The starting design was a 64-residue minibinder that laid two helices against a response regulator receiver protein from Halobacteria.

Target sequence: MGHDQNPTLLVVDDEREVADAYALRLRQRYDDVRTAYGGEECLHEMDDTVDVVLLDRRMPFSGDKVLTEIRDRGHDCQVIMVTAVNPGFDIVDMPFDDYLCKPIEKDDLFAAIEQQVTAASYDDPLSEFFSLTAKLSVLEAEHTPEQLEESSEYVRMQRRVAKLREGLEVPREDFERMVETFTAINRGEG

Starting binder: MSRYRRILALALRFYLFVLDEARRENAGLSGREARRAQMRIIYAARQFIFSQLEAFEERERRAQ

Predicted starting complex, target first:
């Protein structure tokens, strides 16, 4: 139910100035923005009131380990990786909901958060679908076609997407109408 | 299939189509340019999907 648009955010980065800069920016729009200056502090501050975690990967207590621990604890939150670490094929098995490579413009950061809050109000298929395709998208942006074709991880993800597509049976007319509507909107977008 | 599940399936099928088209259109871009272009198309598609789901939910509320 996407009626509540005031999520609780937790910004996690061991570089205090970076975490504080992101938090200051986010507080222009969100009332409850918390910071943690490393993985141990993040896990201490983590509870069921946190809706979205913005998590750096490269920290002494690894963001990858923080992510795994958050999921093992069963918290119902969205995790956006926000990091300067370019994605390698190791991200295929990471249980994040989105991956943003720094630098990120303010409007793009707000959009990513809003999308995760909205996605969380729906059943599991939407968030899981978005996470899978986010991984494909970031890998495709950072690797050559040759590197992608040689990666067993990427090929496995492509097969997963193909299988999901086969399970989505829709009338052709409805699909074509949706494509036309989207195209018309984007031709007029700024 | 329920009407909601049908609209969800439609939205997800559409989303995959947009990603395929974005991949094709952004061929030849690399690095930061590729990341930015792909991200903007993906987020536009997601916002469109949410608008379709929200419109469906609004129609269902009026029918109540």
């Amino acid at each position: 139910m996407g009626h509540d648009q005031n999520p609780t955010l937790l910004v996690v980065d061991d570089e205090r100035e970076v975490a504080d800069a992101y938090a200051l920016r986010l507080r222009q729009r969100y009332d409850d923005v918390r910071t943690a200056y490393g993985g141990e502090e993040c896990l201490h501050e983590m509870d069921d009131t946190v809706d979205v975690v913005l998590l750096d990967r490269r920290m002494p207590f690894s963001g990858d380990k923080v992510l795994t621990e958050i999921r093992d604890r069963g918290h119902d939150c969205q995790v956006i990786m926000v990091t300067a670490v370019n994605p390698g094929f190791d991200i295929v098995d990471m249980p994040f909901d989105d991956y943003l490579c720094k630098p990120i413009e303010k409007d793009d950061l707000f959009a990513a958060i809003e999308q995760q809050v909205t996605a969380a109000s729906y059943d599991d298929p939407l968030s899981e679908f978005f996470s899978l395709t986010a991984k494909l998208s970031v890998l495709e942006a950072e690797h050559t076609p040759e590197q992608l074709e040689e990666s067993s991880e990427y090929v496995r993800m492509q097969r997963r997407v193909a299988k999901l597509r086969e399970g989505l049976e829709v009338p052709r007319e409805d699909f074509e109408r949706m494509v036309e509507t989207f195209t018309a909107i984007n031709r007029g977008e700024g | 299939m329920s009407r909601y599940r049908r609209i969800l399936a439609l939205a997800l099928r559409f989303y995959l189509f947009v990603l395929d088209e974005a991949r094709r259109e952004n061929a030849g871009l690399s690095g930061r340019e590729a990341r930015r272009a792909q991200m903007r198309i993906i987020y536009a598609a997601r916002q469109f999907i949410f608008s379709q789901l929200e419109a469906f939910e609004e129609r269902e509320r009026r029918a109540q």

Helix 1 ran along target F129 and T133 and a hydrophobic patch formed by F175, M178, V179 and F182. Helix 2 reached from target D98 and D108 across to Y122 and F130. The structures and effects described here are all computational predictions, and none was checked by experiment.

### Variant 1: R46L

Binder R46, in helix 2, formed a salt bridge with target D98, lay against Q115 and F130, and hydrogen-bonded to the F130 backbone. The predicted binding outlook for R46L was negative. Leucine kept the packing but neither polar interaction, which probably explains the loss. Arginine stayed.

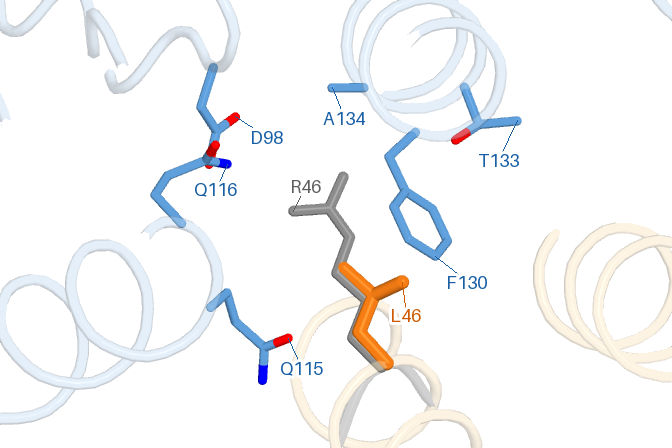
R46L, with the old side chain gray, the new one orange and target residues, including D98, Q115 and F130, blue. Dashes in these pictures mark polar contacts in a single prediction; some don't hold up in repeat predictions, and the text doesn't count them.

### Variant 2: R24A

Binder R24, in helix 1, had no consistent contact with the target. With R24A, predicted binding came out about equal to the running best. Alanine made no steady contact either, as expected away from the interface, and was not kept.

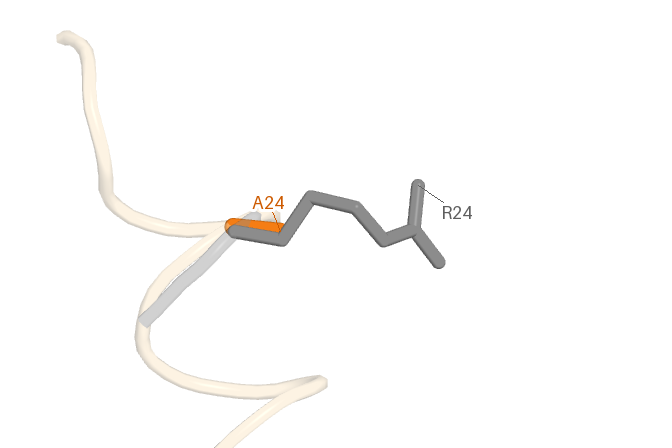
R24A, with no target residue near enough to draw.

### Variant 3: L53E

Binder L53, in helix 2, rested on target Y122. Swapped into the running best, L53E severely impaired modelled binding. The binder could no longer be placed reliably, so its new contacts are unknown. A charged carboxylate may be a poor partner for that aromatic surface.

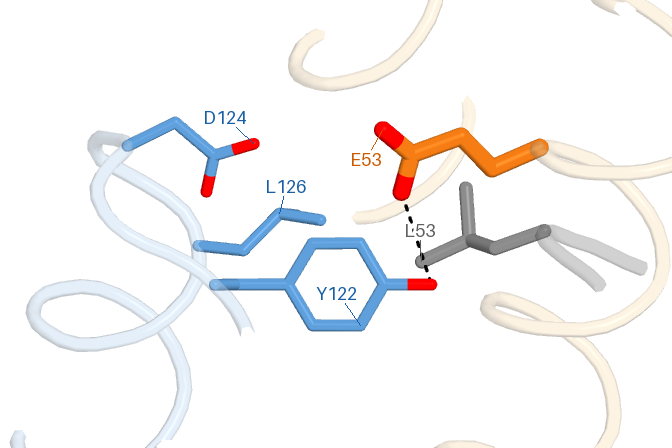
L53E beside target Y122, D124 and L126.

### Variant 4: L10V

Binder L10, in helix 1, touched target V170, D174, F175 and M178. The L10V variant was predicted to bind much like the running best. The shorter valine lost F175 but held the others, apparently enough for this site. Leucine stayed.

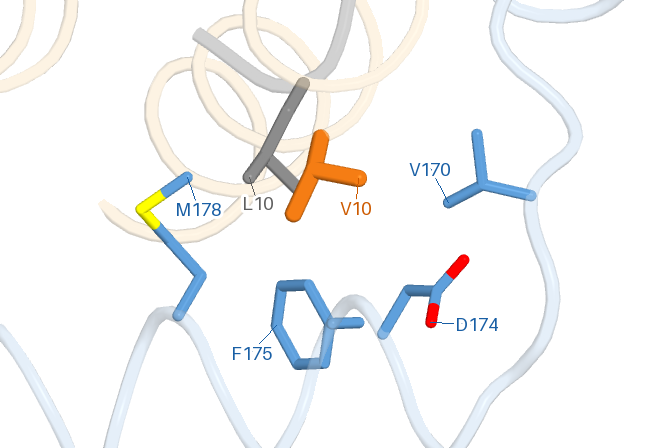
L10V among target V170, D174, F175 and M178.

### Variant 5: Y43L

Binder Y43, in helix 2, hydrogen-bonded to target D98 and packed against A111, A112 and Q115. Computed against the running best, Y43L was positive for binding and was carried forward.

Leucine gave up the D98 bond and sat against D108, A111 and A112, keeping a backbone hydrogen bond to Q115. Elsewhere, binder R5 and L8 picked up target D124, and binder M39 reached target L100. A compact aliphatic side chain may fit this alanine-lined surface better and let the whole binder settle.

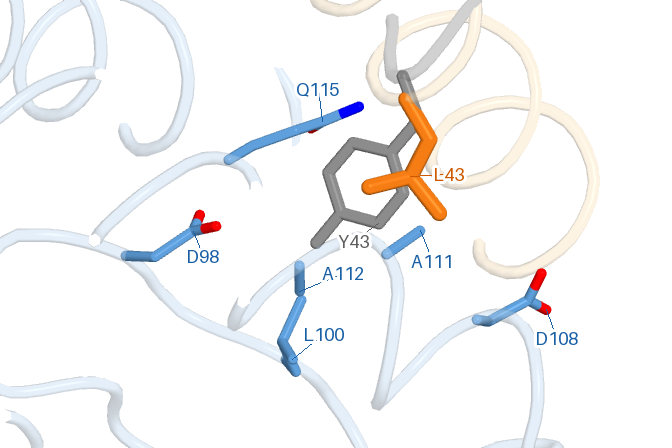
Y43L near target D98, D108, A111, A112 and Q115.

### Variant 6: L12Q

Binder L12, in helix 1, lay against target F129 and L168. When L12Q was introduced, the predicted verdict was essentially no change, and leucine stayed. Glutamine kept both partners, presumably through its methylene groups, although binder Y4, R5 and L8 let go of target D124.

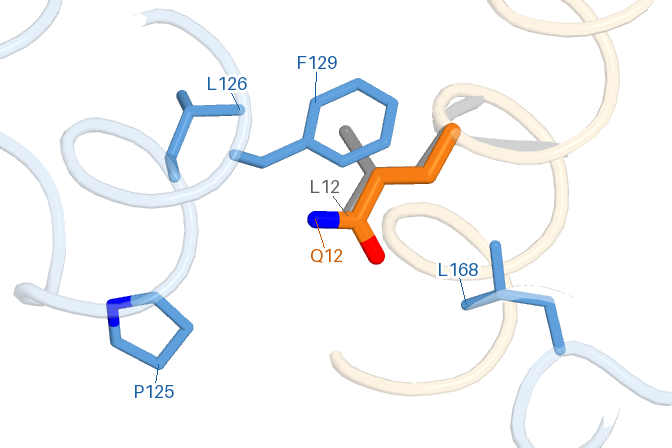
L12Q beside target F129 and L168.

### Variant 7: Y15R

Binder Y15, in helix 1, packed against target F129, F130 and T133 and hydrogen-bonded to T133. The modelled outlook for Y15R was strongly negative. Arginine left the phenylalanines, touching T133 and L136 and pairing with E140, and the binder shifted. The new salt bridge apparently could not replace a ring at this aromatic patch.

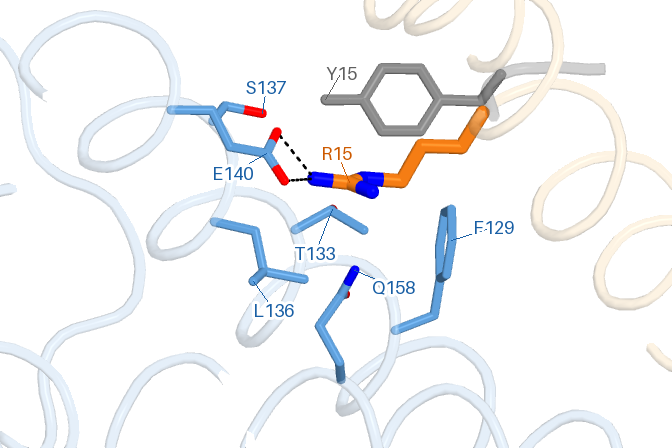
Y15R, with the old binder overlaid on the new pose, near target F129, T133, L136 and E140.

### Variant 8: L12N

This substitution returned to binder L12 and its partners, target F129 and L168. With L12N, computed binding came out weaker than for the running best. Asparagine kept both partners and the target D124 contacts disappeared, just as with glutamine, so the contacts do not explain the difference. Perhaps the shorter side chain offers less nonpolar surface and holds its amide closer to the hydrophobic site.

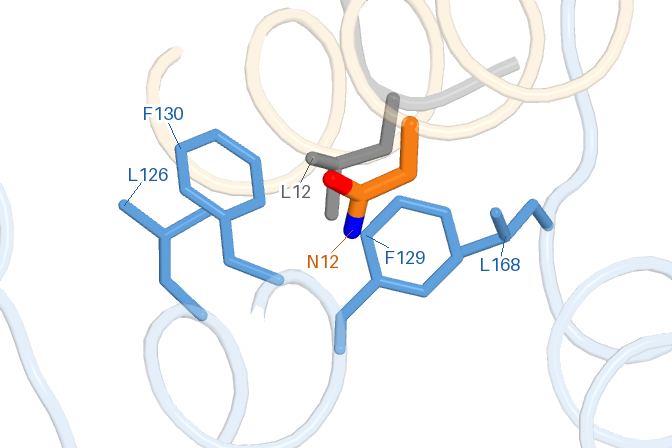
L12N near target L126, F129, F130 and L168.

### Variant 9: F50Q

Binder F50, in helix 2, nestled among target Q115, T118, A119, Y122 and F130. Placed in the running best, F50Q sharply reduced predicted binding. Glutamine hydrogen-bonded to T118 and still touched Y122, but lost the rest. The pocket probably needs a broad hydrophobic group more than an added hydrogen bond.

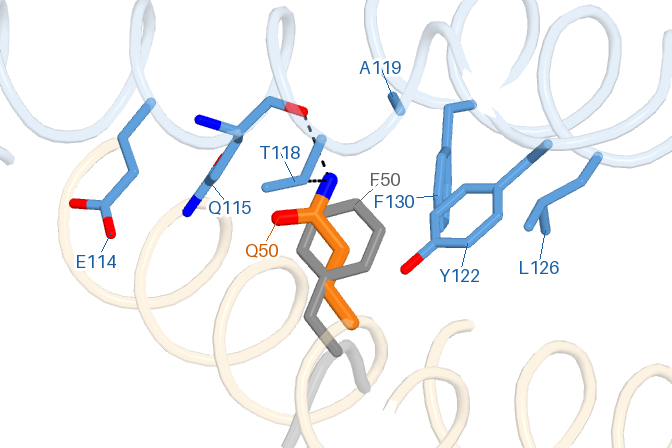
F50Q among target Q115, T118, A119, Y122 and F130.

### Variant 10: Y15H

Binder Y15 still held its ring against target F129, F130 and T133. The Y15H variant was a stronger predicted binder and became the running best, alongside Y43L.

Histidine kept the F129 and T133 packing and the T133 hydrogen bond, while losing F130. No new contact explains the gain. Taken with the arginine result, it suggests that the site suits a ring able to hydrogen-bond, and that a smaller one fits more easily.

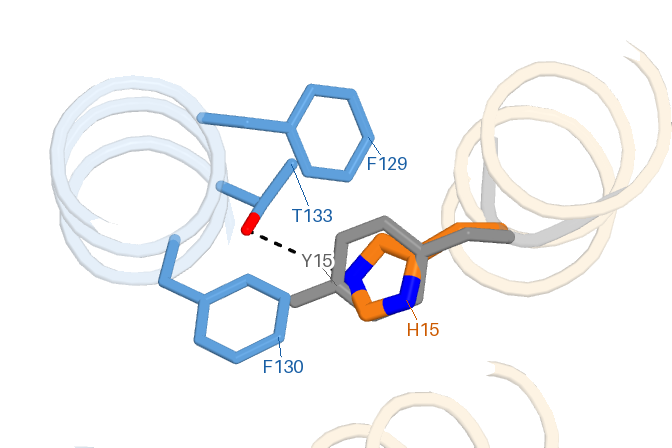
Y15H beside target F129, F130 and T133.

### Variant 11: F48G

Binder F48, in helix 2, leaned on target M178 and F182. Computed against the running best, F48G was flat for binding and was not kept. Glycine made no lasting contact, and binder H15 lost its hydrogen bond to target T133. Binder F17 gained target F182, which may have partly compensated.

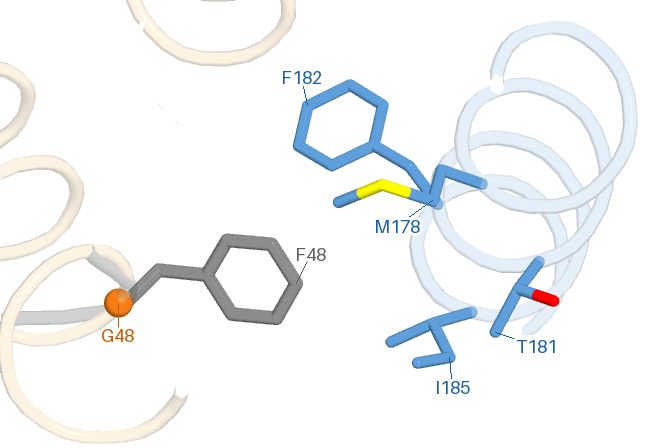
F48G near target M178, T181, F182 and I185.

### Variant 12: A11M

Binder A11, in helix 1, only grazed target M178. With A11M introduced, the modelled verdict was no real change, and alanine stayed. Methionine packed against M178, but binder Q52 lost that same partner, so contacts may simply have been traded.

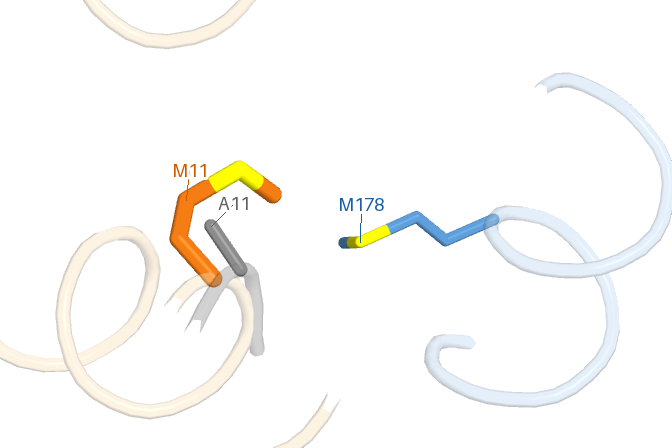
A11M beside target M178.

### Variant 13: L8I

Binder L8, in helix 1, rested against target D124. The predicted outlook for L8I was neutral, and leucine stayed. Isoleucine only brushed D124 and binder R5 lost its salt bridge there, while binder E57 gained a hydrogen bond to target Y122. The exact shape at position 8 seemed to matter little.

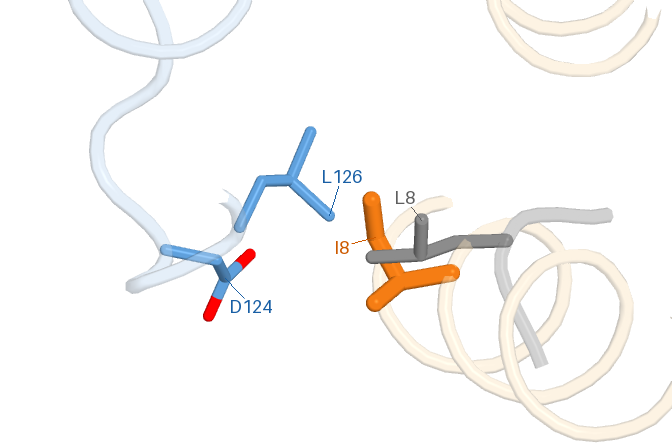
L8I near target D124 and L126.

### Variant 14: Y4T

Binder Y4, early in helix 1, hydrogen-bonded to target D124. Swapped into the running best, Y4T greatly impaired computed binding. Threonine had no stable contact, binder R5 and L8 lost D124, and binder L43 lost target A111.

Tyrosine's reach may help anchor this end of the helix. However, L12Q shed the D124 contacts at no evident cost, so they cannot be the whole explanation.

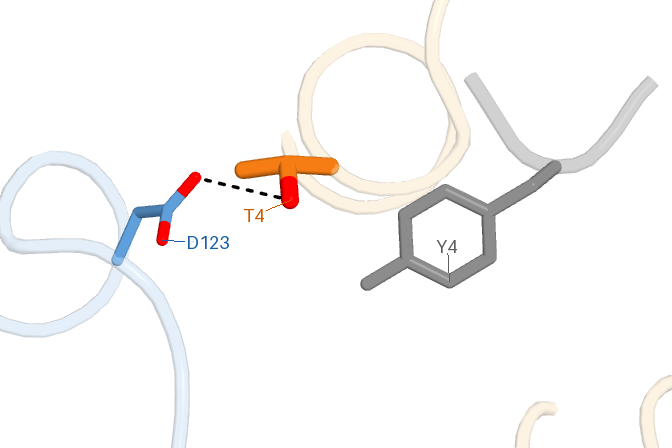
Y4T near target D123, with the old binder overlaid on the new pose.

### Variant 15: L19F

Binder L19, in helix 1, touched target T133. The L19F variant was a weaker predicted binder than the running best. Phenylalanine lay against L136, S137 and E140 instead, and the start of the helix lost target D124. The ring may have been too bulky for leucine's place.

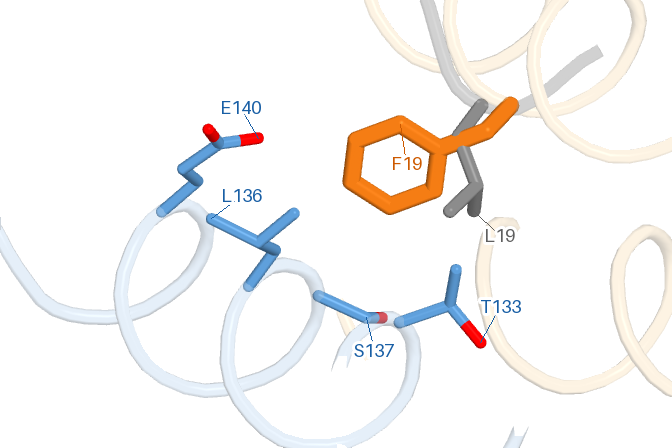
L19F near target T133, L136, S137 and E140.

### Variant 16: A9W

Binder A9, in helix 1, contacted target L168. Computed against the running best, A9W left binding about level and was not kept. Tryptophan found no partner beyond L168, suggesting that its extra bulk went largely unused, though binder R6 gained a salt bridge to target D174.

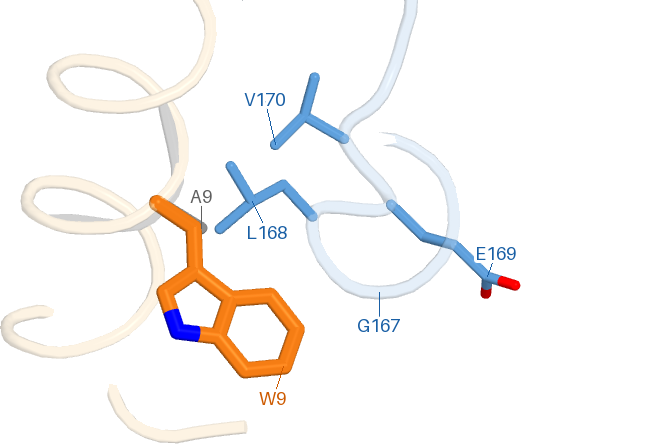
A9W beside target G167, L168, E169 and V170.

### Variant 17: L53Y

Binder L53 still sat on target Y122. When L53Y was introduced, the predicted verdict was a large impairment. Tyrosine also touched Y122, while distant contacts rearranged: those to target D124 went, and binder R40 paired with target E105. These changes do not clearly explain so large a drop. With glutamate also doing badly, the site seems to prefer a modest, nonpolar side chain.

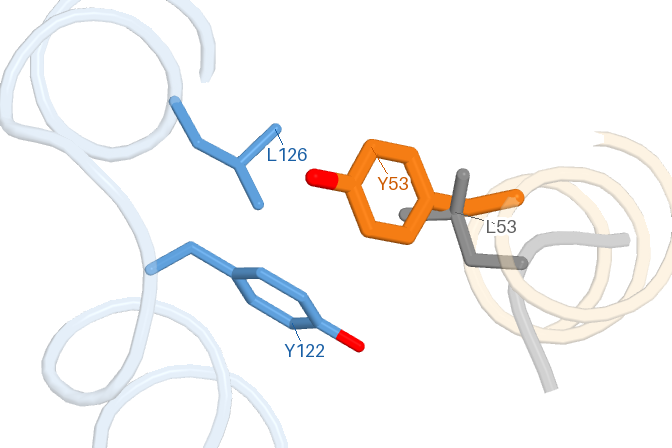
L53Y beside target Y122 and L126.

### Variant 18: F14V

Binder F14, in helix 1, packed into target F175, M178, V179 and F182. The predicted outlook for F14V was positive, and it was kept. Valine held the same partners, while binder I42 gained target A134 and binder A44 gained target F182. Less bulk here may have let helix 2 sit closer.

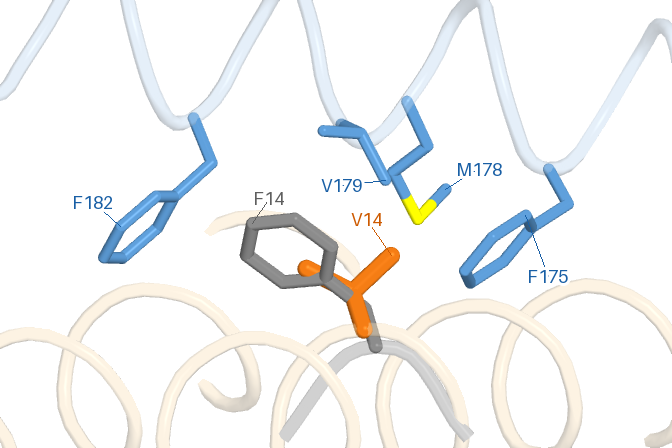
F14V among target F175, M178, V179 and F182.

### The best design and what the target wants

The best design overall was F14V/Y15H/Y43L, predicted to bind far better than the start.

Final binder: MSRYRRILALALRVHLFVLDEARRENAGLSGREARRAQMRIILAARQFIFSQLEAFEERERRAQ

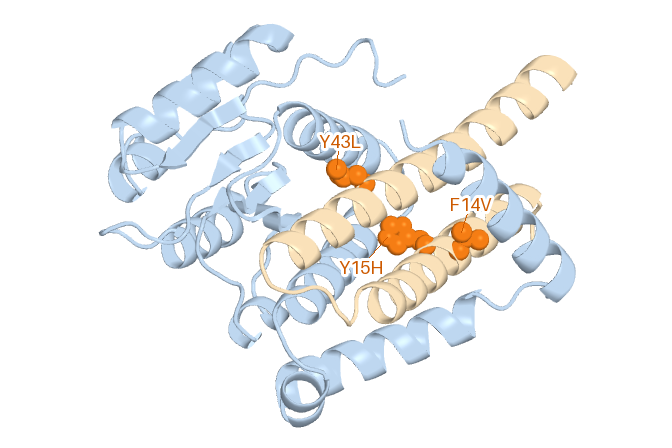
The final complex, with the target pale blue, the binder pale orange and the F14V/Y15H/Y43L side chains as orange spheres.

The predictions favor compact side chains that preserve packing: binder V14 on the hydrophobic patch around target M178, H15 against target F129 and T133, and L43 over target A111 and A112. Smaller was not always better, though. They also favor keeping binder Y4 near target D124, R46 paired with target D98, the F50 ring in its pocket, and leucines at 19 and 53. Binder position 12 accepted leucine or glutamine, and the substitutions tried at 8, 9, 10, 11, 24 and 48 made little difference.

On the binder, the predictions argue against arginine at 15, asparagine at 12, extra bulk at 19, and charge or an aromatic ring at 53. They also disfavor shortening Y4, removing the charge of R46, or trading the packing of F50 for a hydrogen bond.